Engineer: The target is a DNA-directed DNA polymerase from Saccharospirillum, possibly just one domain of it: MSSALPVWLQPANDRLMLAYRAERLPHAVLIIGRVGDGLHHFGQRLSHQLLCTAATDRPCGQCRACQLVAAGSHPDQRVIEPEGKSETIKVDAIRDIANFMHETAQQGGNKVIRLTRADRMNNNAANALLKMLEEPTANTFLLLETESLSRLLPTVRSRCRLLRLDRPTLEQAQQYLDQHNVTERVEDRLALTAGAPLAAVELTDDTLSAWQERVERFRQERGFSDLAAFIAQQDSDALLTQLMIWIDSAVHQQFHTNTPISNLDAPVVTPLSGLPSTQLFAFRDLIIRLKESLAGQANLNAQLWSEQLASRWLELTSR

The starting design is a 64-residue minibinder: SLTEYFREVMSWGDEYGNEKDRRRLYKIAIKVRKPNKTPEEKEEIAKELDELLSKFRKLARMLE

Backbone model:
């Protein structure tokens, strides 16, 4: 049974279900929103509603389709996600969808395909999808989910009904955390997630403390060996993500944009904003290369990448 | 001013840009911060910003 939608997502869901009841829901919908605002919850809920066989008030929770969804086993739903170290949706996954689209629904109703990270299709996969977008199959719905419209090929975008999800207000985000019994460090949680309530609820105390410790160590640590050892102990994806946020925030501050800086990150970001933009960009490129190497096929041990990062950080901040 | 225009385009890039767009913006940022730019340099920068803003506005119109 999918969870009820957060209040800020309900209007978009109502519009799509109204269109479905009027027999006007297009076969392909491209849903744009932040994962931390409930993008995947929206897609999951919509899929459940389309699979439910009740005449009104879907999902009903009582029909065979709802029982199968609750068990995680509905045969007429396919969820396609990025796979492998590259986190890419490859053409073979899209071609398997084509076979599924032509099969008779096993439960006799709608079929639903979700691409939960549509921006992760490579060019071959996206091109293969175009044929399916142009030749819809009856009672079959394709839900593409992405955080950014610009990450998709224009040819895919032009063949979908586009739907941008609302973002929560600060009050709605605060209420969401309260409803989920998250009452401590609410300001920090929302700051670290750029106001994204579902992401803020998922932060553990350990994650919050690790963020705070990284701020202090990167701000204060001057010893190469000590910093490298600290870096080697970190979750590489979490650390590199945090560093990217710091650099991007510092660049925005150099131009006095209205983008707010987290109070938690300000002690690091503010000094960085005083550095030459060329040095910030060069460090940002290092972060990107490290993220690609650690996620890709390259073999990097923790000591090597941690020493490289420590050396370059100390070089960047030695002034 | 060129700096104010750059800030506007950067804000659009935050909402609509991909990683390639952000890298373009950062390279442009270096040019924007250069002191004593000639009128020709300012015009070149403005054209680069015009291209990016045009892309972002097209994306925004698709959501209307």

How does it sit?

Analyst: The structures and binding changes here are all computed, not measured. The binder's first two helices lie across the target's Val251, His252, Phe255 and Phe281, with binder Tyr26 hydrogen bonding to target Asp248. Binder Glu15, Glu19 and Arg23 form salt bridges with target Arg164, Arg284 and Asp285, respectively. The third helix covers a patch around the target's Leu149, Arg157 and Leu162.

Engineer: Sort the binder replacement Leu59Tyr into one of three bins: stronger binder, weaker binder, or no change.

Analyst: No appreciable change is predicted, so the start remains the working design. On helix 3, leucine rests against target Leu149, Ser150 and Arg157, whereas tyrosine only grazes Arg157. The contacts don't explain why that loss is tolerated.

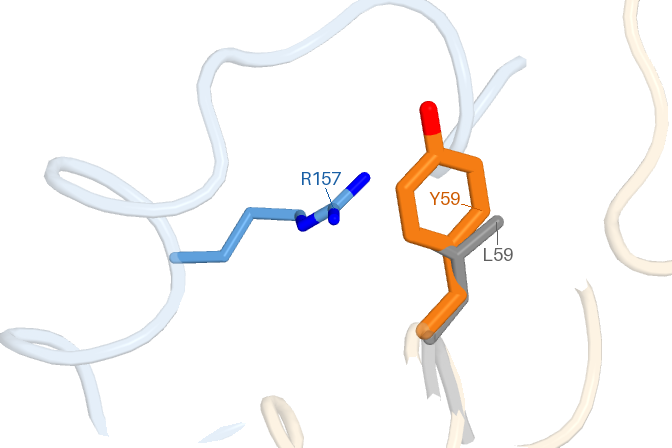
Leu59Tyr near target Arg157, with the old binder overlaid on the new pose, the old side chain gray, the new orange and the target residue blue. Throughout, dashed lines are the polar contacts of just the one model drawn; the text counts only contacts that most of the models share.

Engineer: Do Arg7Pro, Glu15Asp, Tyr16Asn and Leu59Phe together weaken binding?

Analyst: Yes, they are predicted to. On helix 1, Arg7 normally hydrogen bonds to the backbone of target Phe255, while Glu15 and Tyr16 engage target Arg164. The mutant can't be placed reliably. Proline may disturb the helix, but its effect isn't isolated.

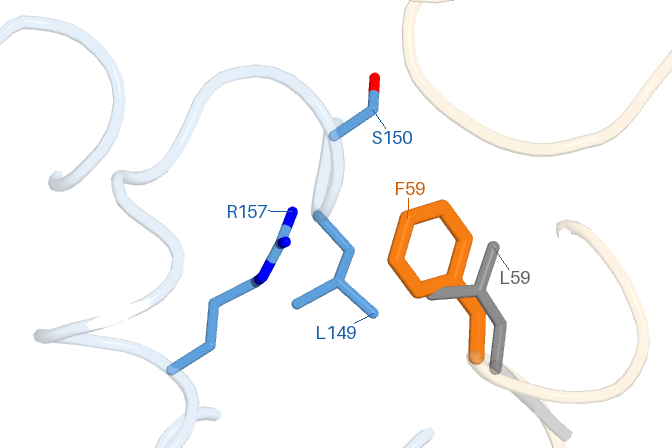
Leu59Phe beside target Leu149, Ser150 and Arg157.

Engineer: Should I expect Tyr26Val to boost binding?

Analyst: No, expect a decline. Besides its hydrogen bond, this helix 2 tyrosine lies against target Val251, Phe281 and Arg284. Valine's placement is uncertain, but it is probably too short to span that surface.

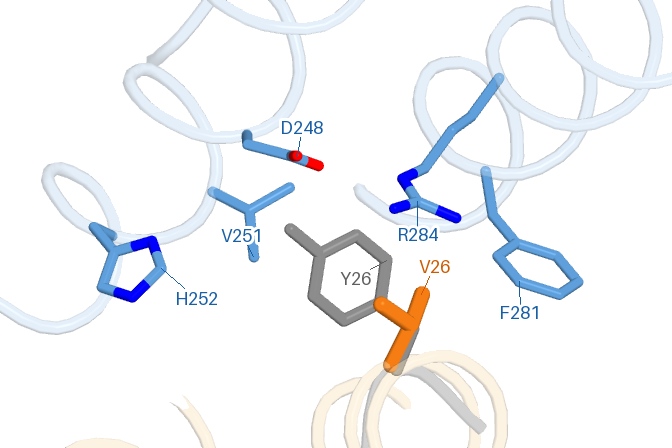
Tyr26Val overlaid on the earlier pose, among target Asp248, Val251, His252, Phe281 and Arg284.

Engineer: Comment on whether combining Met10Gln, Tyr16Trp, Arg23His and Leu63Lys favours or disfavours binding.

Analyst: It disfavours predicted binding. The original residues meet target His252, Arg164, Asp285 and the Leu149 patch, respectively. With no dependable pose, I can only suspect the loss of Arg23's salt bridge, or the new lysine's charge beside target leucines.

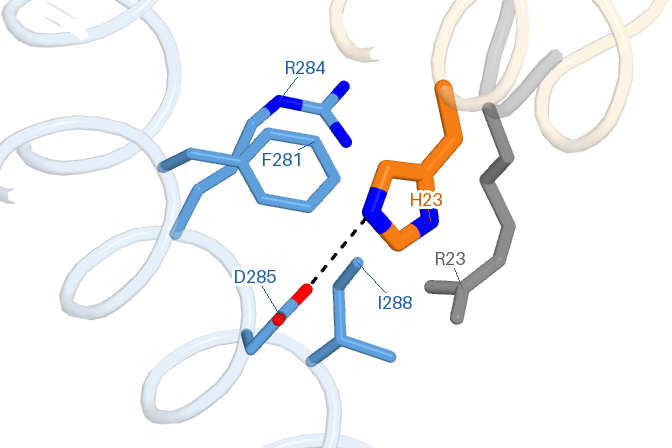
Arg23His near target Phe281, Arg284, Asp285 and Ile288.

Engineer: Which bin takes Arg22Tyr, Tyr26Ile, Ile30His and Leu63Arg: stronger, weaker or unchanged?

Analyst: Weaker, by prediction, and the new contacts are unresolved. Removing binder Arg22 could ease repulsion from target Arg284, but the mutant also gives up the ring at 26, the isoleucine against target Thr278 and a leucine in the helix 3 contact.

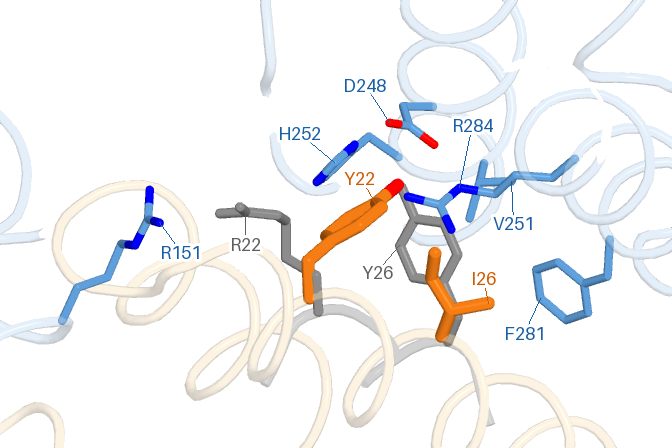
Tyr26Ile and Arg22Tyr, with target residues including Asp248, Phe281 and Arg284.

Engineer: Does Tyr16Glu with Ala29Val weaken binding?

Analyst: No, modelled binding looks unaffected, and neither is kept. Binder Tyr16 hydrogen bonds to target Arg164, and Ala29 on helix 2 touches target Phe255. Glutamate and valine could suit those same partners, though the pose is too uncertain to tell.

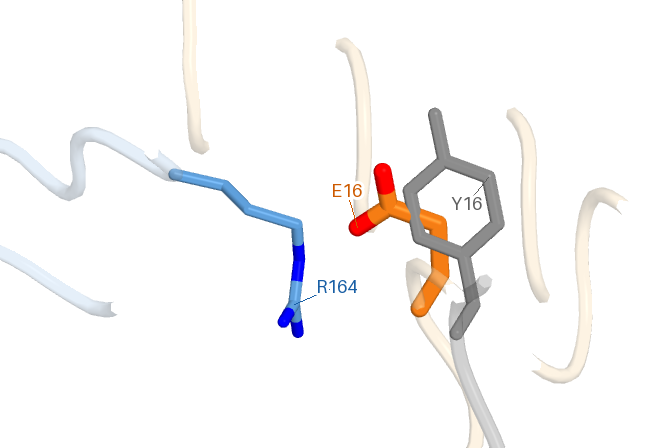
Tyr16Glu beside target Arg164.

Engineer: Should I expect a boost from Glu15Pro with Glu19Phe?

Analyst: No, expect a decline. Neither new side chain can form the glutamates' salt bridges to target Arg164 and Arg284, and proline may strain helix 1. Either replacement could be responsible, and no clear pose emerges.

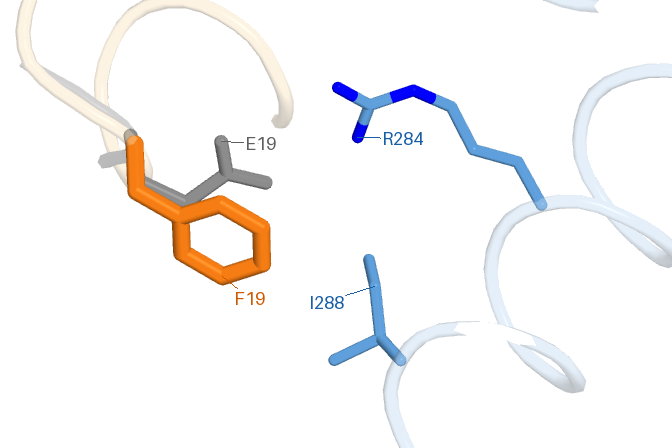
Glu19Phe near target Arg284 and Ile288.

Engineer: Do Phe6Tyr, Ile30Thr, Arg33Tyr and Leu63Asp favour or disfavour binding?

Analyst: They are predicted to disfavour it. Binder Phe6 and Arg33 lean on target Phe255, Arg33 also hydrogen bonds to target Ser277, and Ile30 meets target Thr278. The mutant's arrangement is unclear, but aspartate at 63 seems a poor match for the target's leucines.

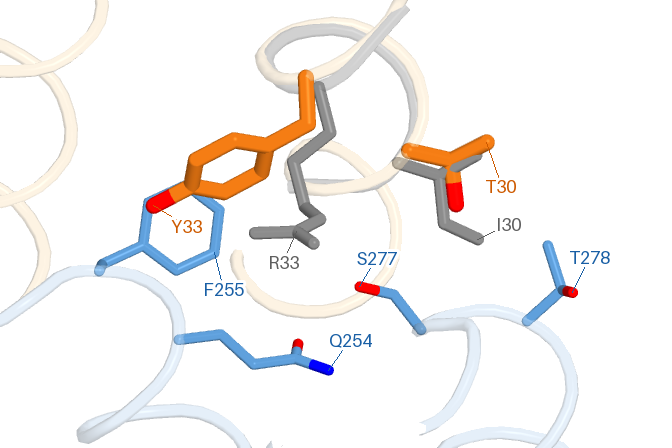
Arg33Tyr and Ile30Thr overlaid on the earlier pose, near target Gln254, Phe255, Ser277 and Thr278.

Engineer: Sort the mutant with Lys27Trp, Ala29Val, Leu59Val and Leu63Met: stronger, weaker or unchanged?

Analyst: A weaker predicted binder, so the start is still the working design. Binder Lys27 has no consistent target contact, and Ala29Val was tolerated in another pairing. Reshaping both helix 3 leucines may spoil their fit, but there is no trustworthy pose to confirm it.

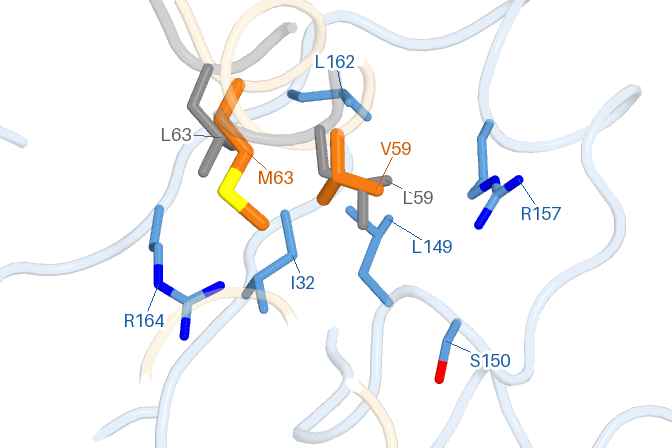
Leu63Met and Leu59Val, with target residues including Leu149, Arg157 and Leu162.

Engineer: Does Tyr26Phe weaken binding?

Analyst: No, it greatly strengthens predicted binding, and this becomes the working design. The hydrogen bond to target Asp248 goes, but the ring keeps target Val251, Phe281 and Arg284 and adds Ile247 and Leu280. Binder Thr3, Arg23 and Ile30 gain contacts too, and binder Arg22 no longer crowds target Arg284. Given valine's decline, I infer that this site suits a large ring and that burying the hydroxyl costs more than its bond repays.

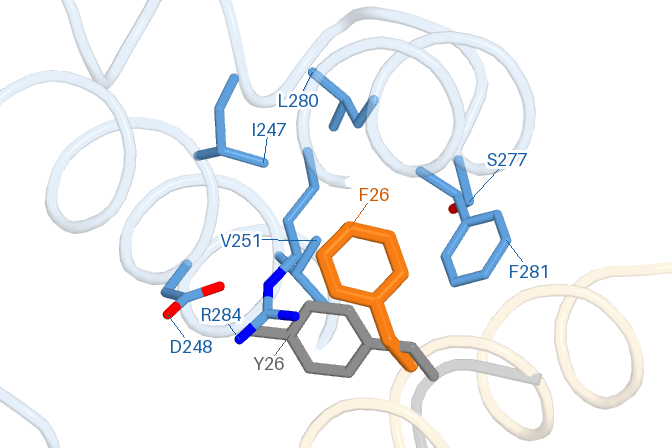
Tyr26Phe among target residues including Ile247, Asp248, Val251, Leu280 and Phe281.

Engineer: Should I expect Asn18Asp with Met62Glu to boost binding?

Analyst: Yes, a boost is predicted, and both join the working design. On helix 3, methionine's contacts with target Arg157 and Leu162 give way to a glutamate salt bridge with Arg157. In the binder's loop, Asp18 only skims target Ser150 and Arg151. Binder residues 16 and 18 lose backbone hydrogen bonds to Ser150, and Arg22 is again near target Arg284. The bridge may outweigh these costs, though neither replacement appears alone.

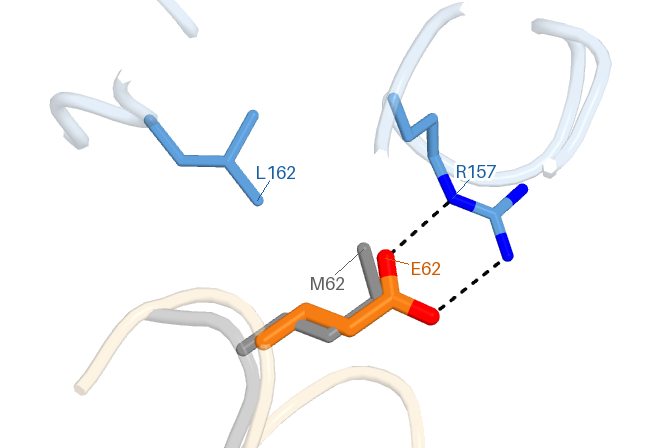
Met62Glu beside target Arg157 and Leu162.

Engineer: Comment on whether Glu4Asp, Met10Leu, Ile28Leu and Ile30Gly favour or disfavour binding.

Analyst: They favour computed binding, and all are carried forward. Binder positions 4 and 28 make no lasting target contact before or after. Leu10 keeps target His252 but loses Phe255, and Gly30 gives up most of isoleucine's contact with target Ser277, Thr278 and Phe281. Binder Phe26 trades target Ile247 and Leu280 for Asp248 and His252, and binder Asp14 settles against that histidine too. The helices may seat better, but the contacts don't clearly explain the gain.

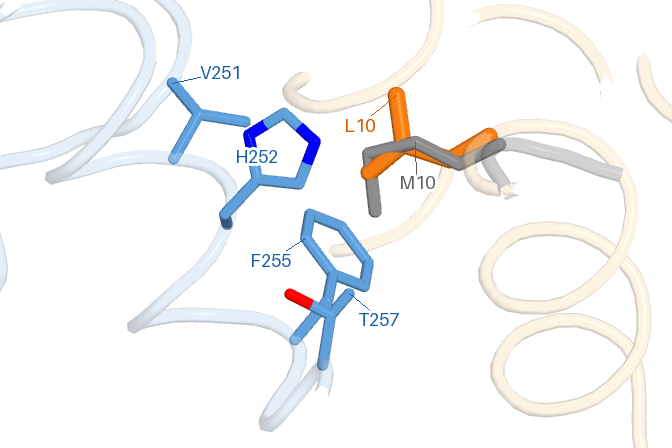
Met10Leu near target Val251, His252, Phe255 and Thr257.

Engineer: Which bin for Glu15Tyr with Gly30His: stronger, weaker or unchanged?

Analyst: Much weaker, by prediction. Binder Tyr15 loses the salt bridge and merely brushes target Arg164 and Arg167. Binder His30 makes fuller contact with target Thr278 than glycine does. The missing charge pair is a plausible cause, though histidine's bulk may contribute.

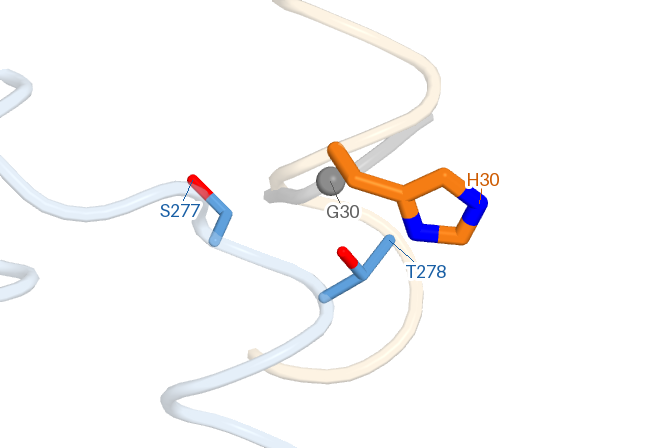
Gly30His beside target Ser277 and Thr278.

Engineer: Does Glu15Ile with Lys27Ile weaken binding?

Analyst: Yes, predicted binding falls sharply. Binder residue 27 touches target Phe281 as either lysine or isoleucine, but Ile15 scarcely reaches target Arg164 and cannot pair with its charge. Binder Phe26 also exchanges target His252 for Phe281. The lost salt bridge is again the likeliest explanation.

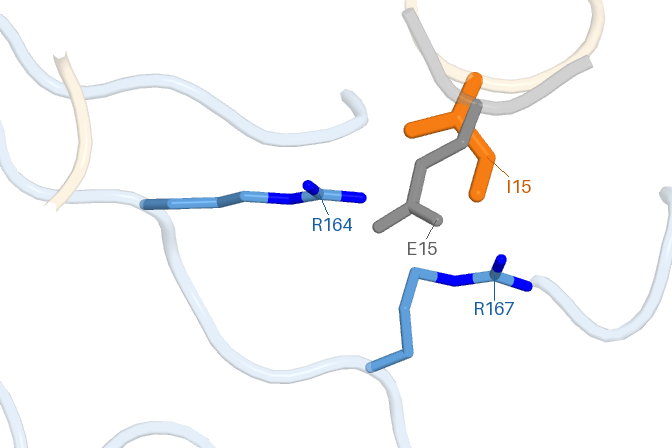
Glu15Ile near target Arg164 and Arg167.

Engineer: Which design comes out best overall?

Analyst: The working design carrying Glu4Asp, Met10Leu, Asn18Asp, Tyr26Phe, Ile28Leu, Ile30Gly and Met62Glu: SLTDYFREVLSWGDEYGDEKDRRRLFKLAGKVRKPNKTPEEKEEIAKELDELLSKFRKLARELE

It is predicted to bind far better than the start, with a confidently modelled interface.

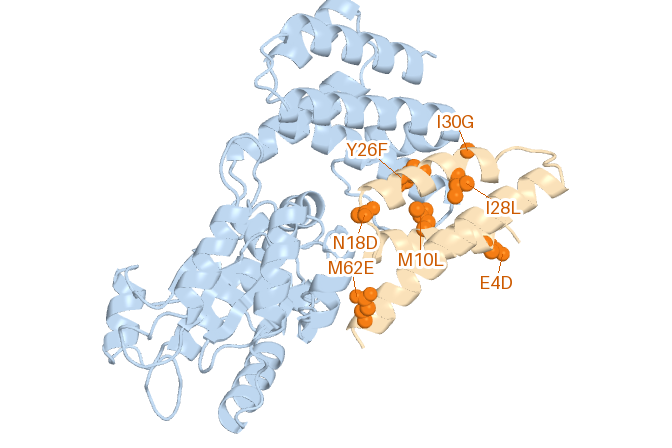
The whole final complex, with the target pale blue, the binder pale orange and side chains that differ from the start as orange spheres.

Engineer: What does this target want from a binder?

Analyst: The predictions favour phenylalanine at binder position 26, against target Val251 and His252, the only gain traced to a single replacement. Around it, binder Phe6, Ala29 and Arg33 help enclose target Phe255, Arg7 bonds to its backbone, and Leu10 and Asp14 meet target His252.

They also favour complementary charges: binder glutamates at 15, 19 and 62 facing target Arg164, Arg284 and Arg157, and binder Arg23 facing target Asp285. Binder leucines at 59 and 63 cover the target's Leu149 patch, although tyrosine is tolerated at 59.

Avoid a small branched side chain at 26, and be wary of prolines in helix 1 or of replacing binder Glu15 or Leu63. Every mutant with such a proline or either replacement has weaker predicted binding, though each also carries other changes.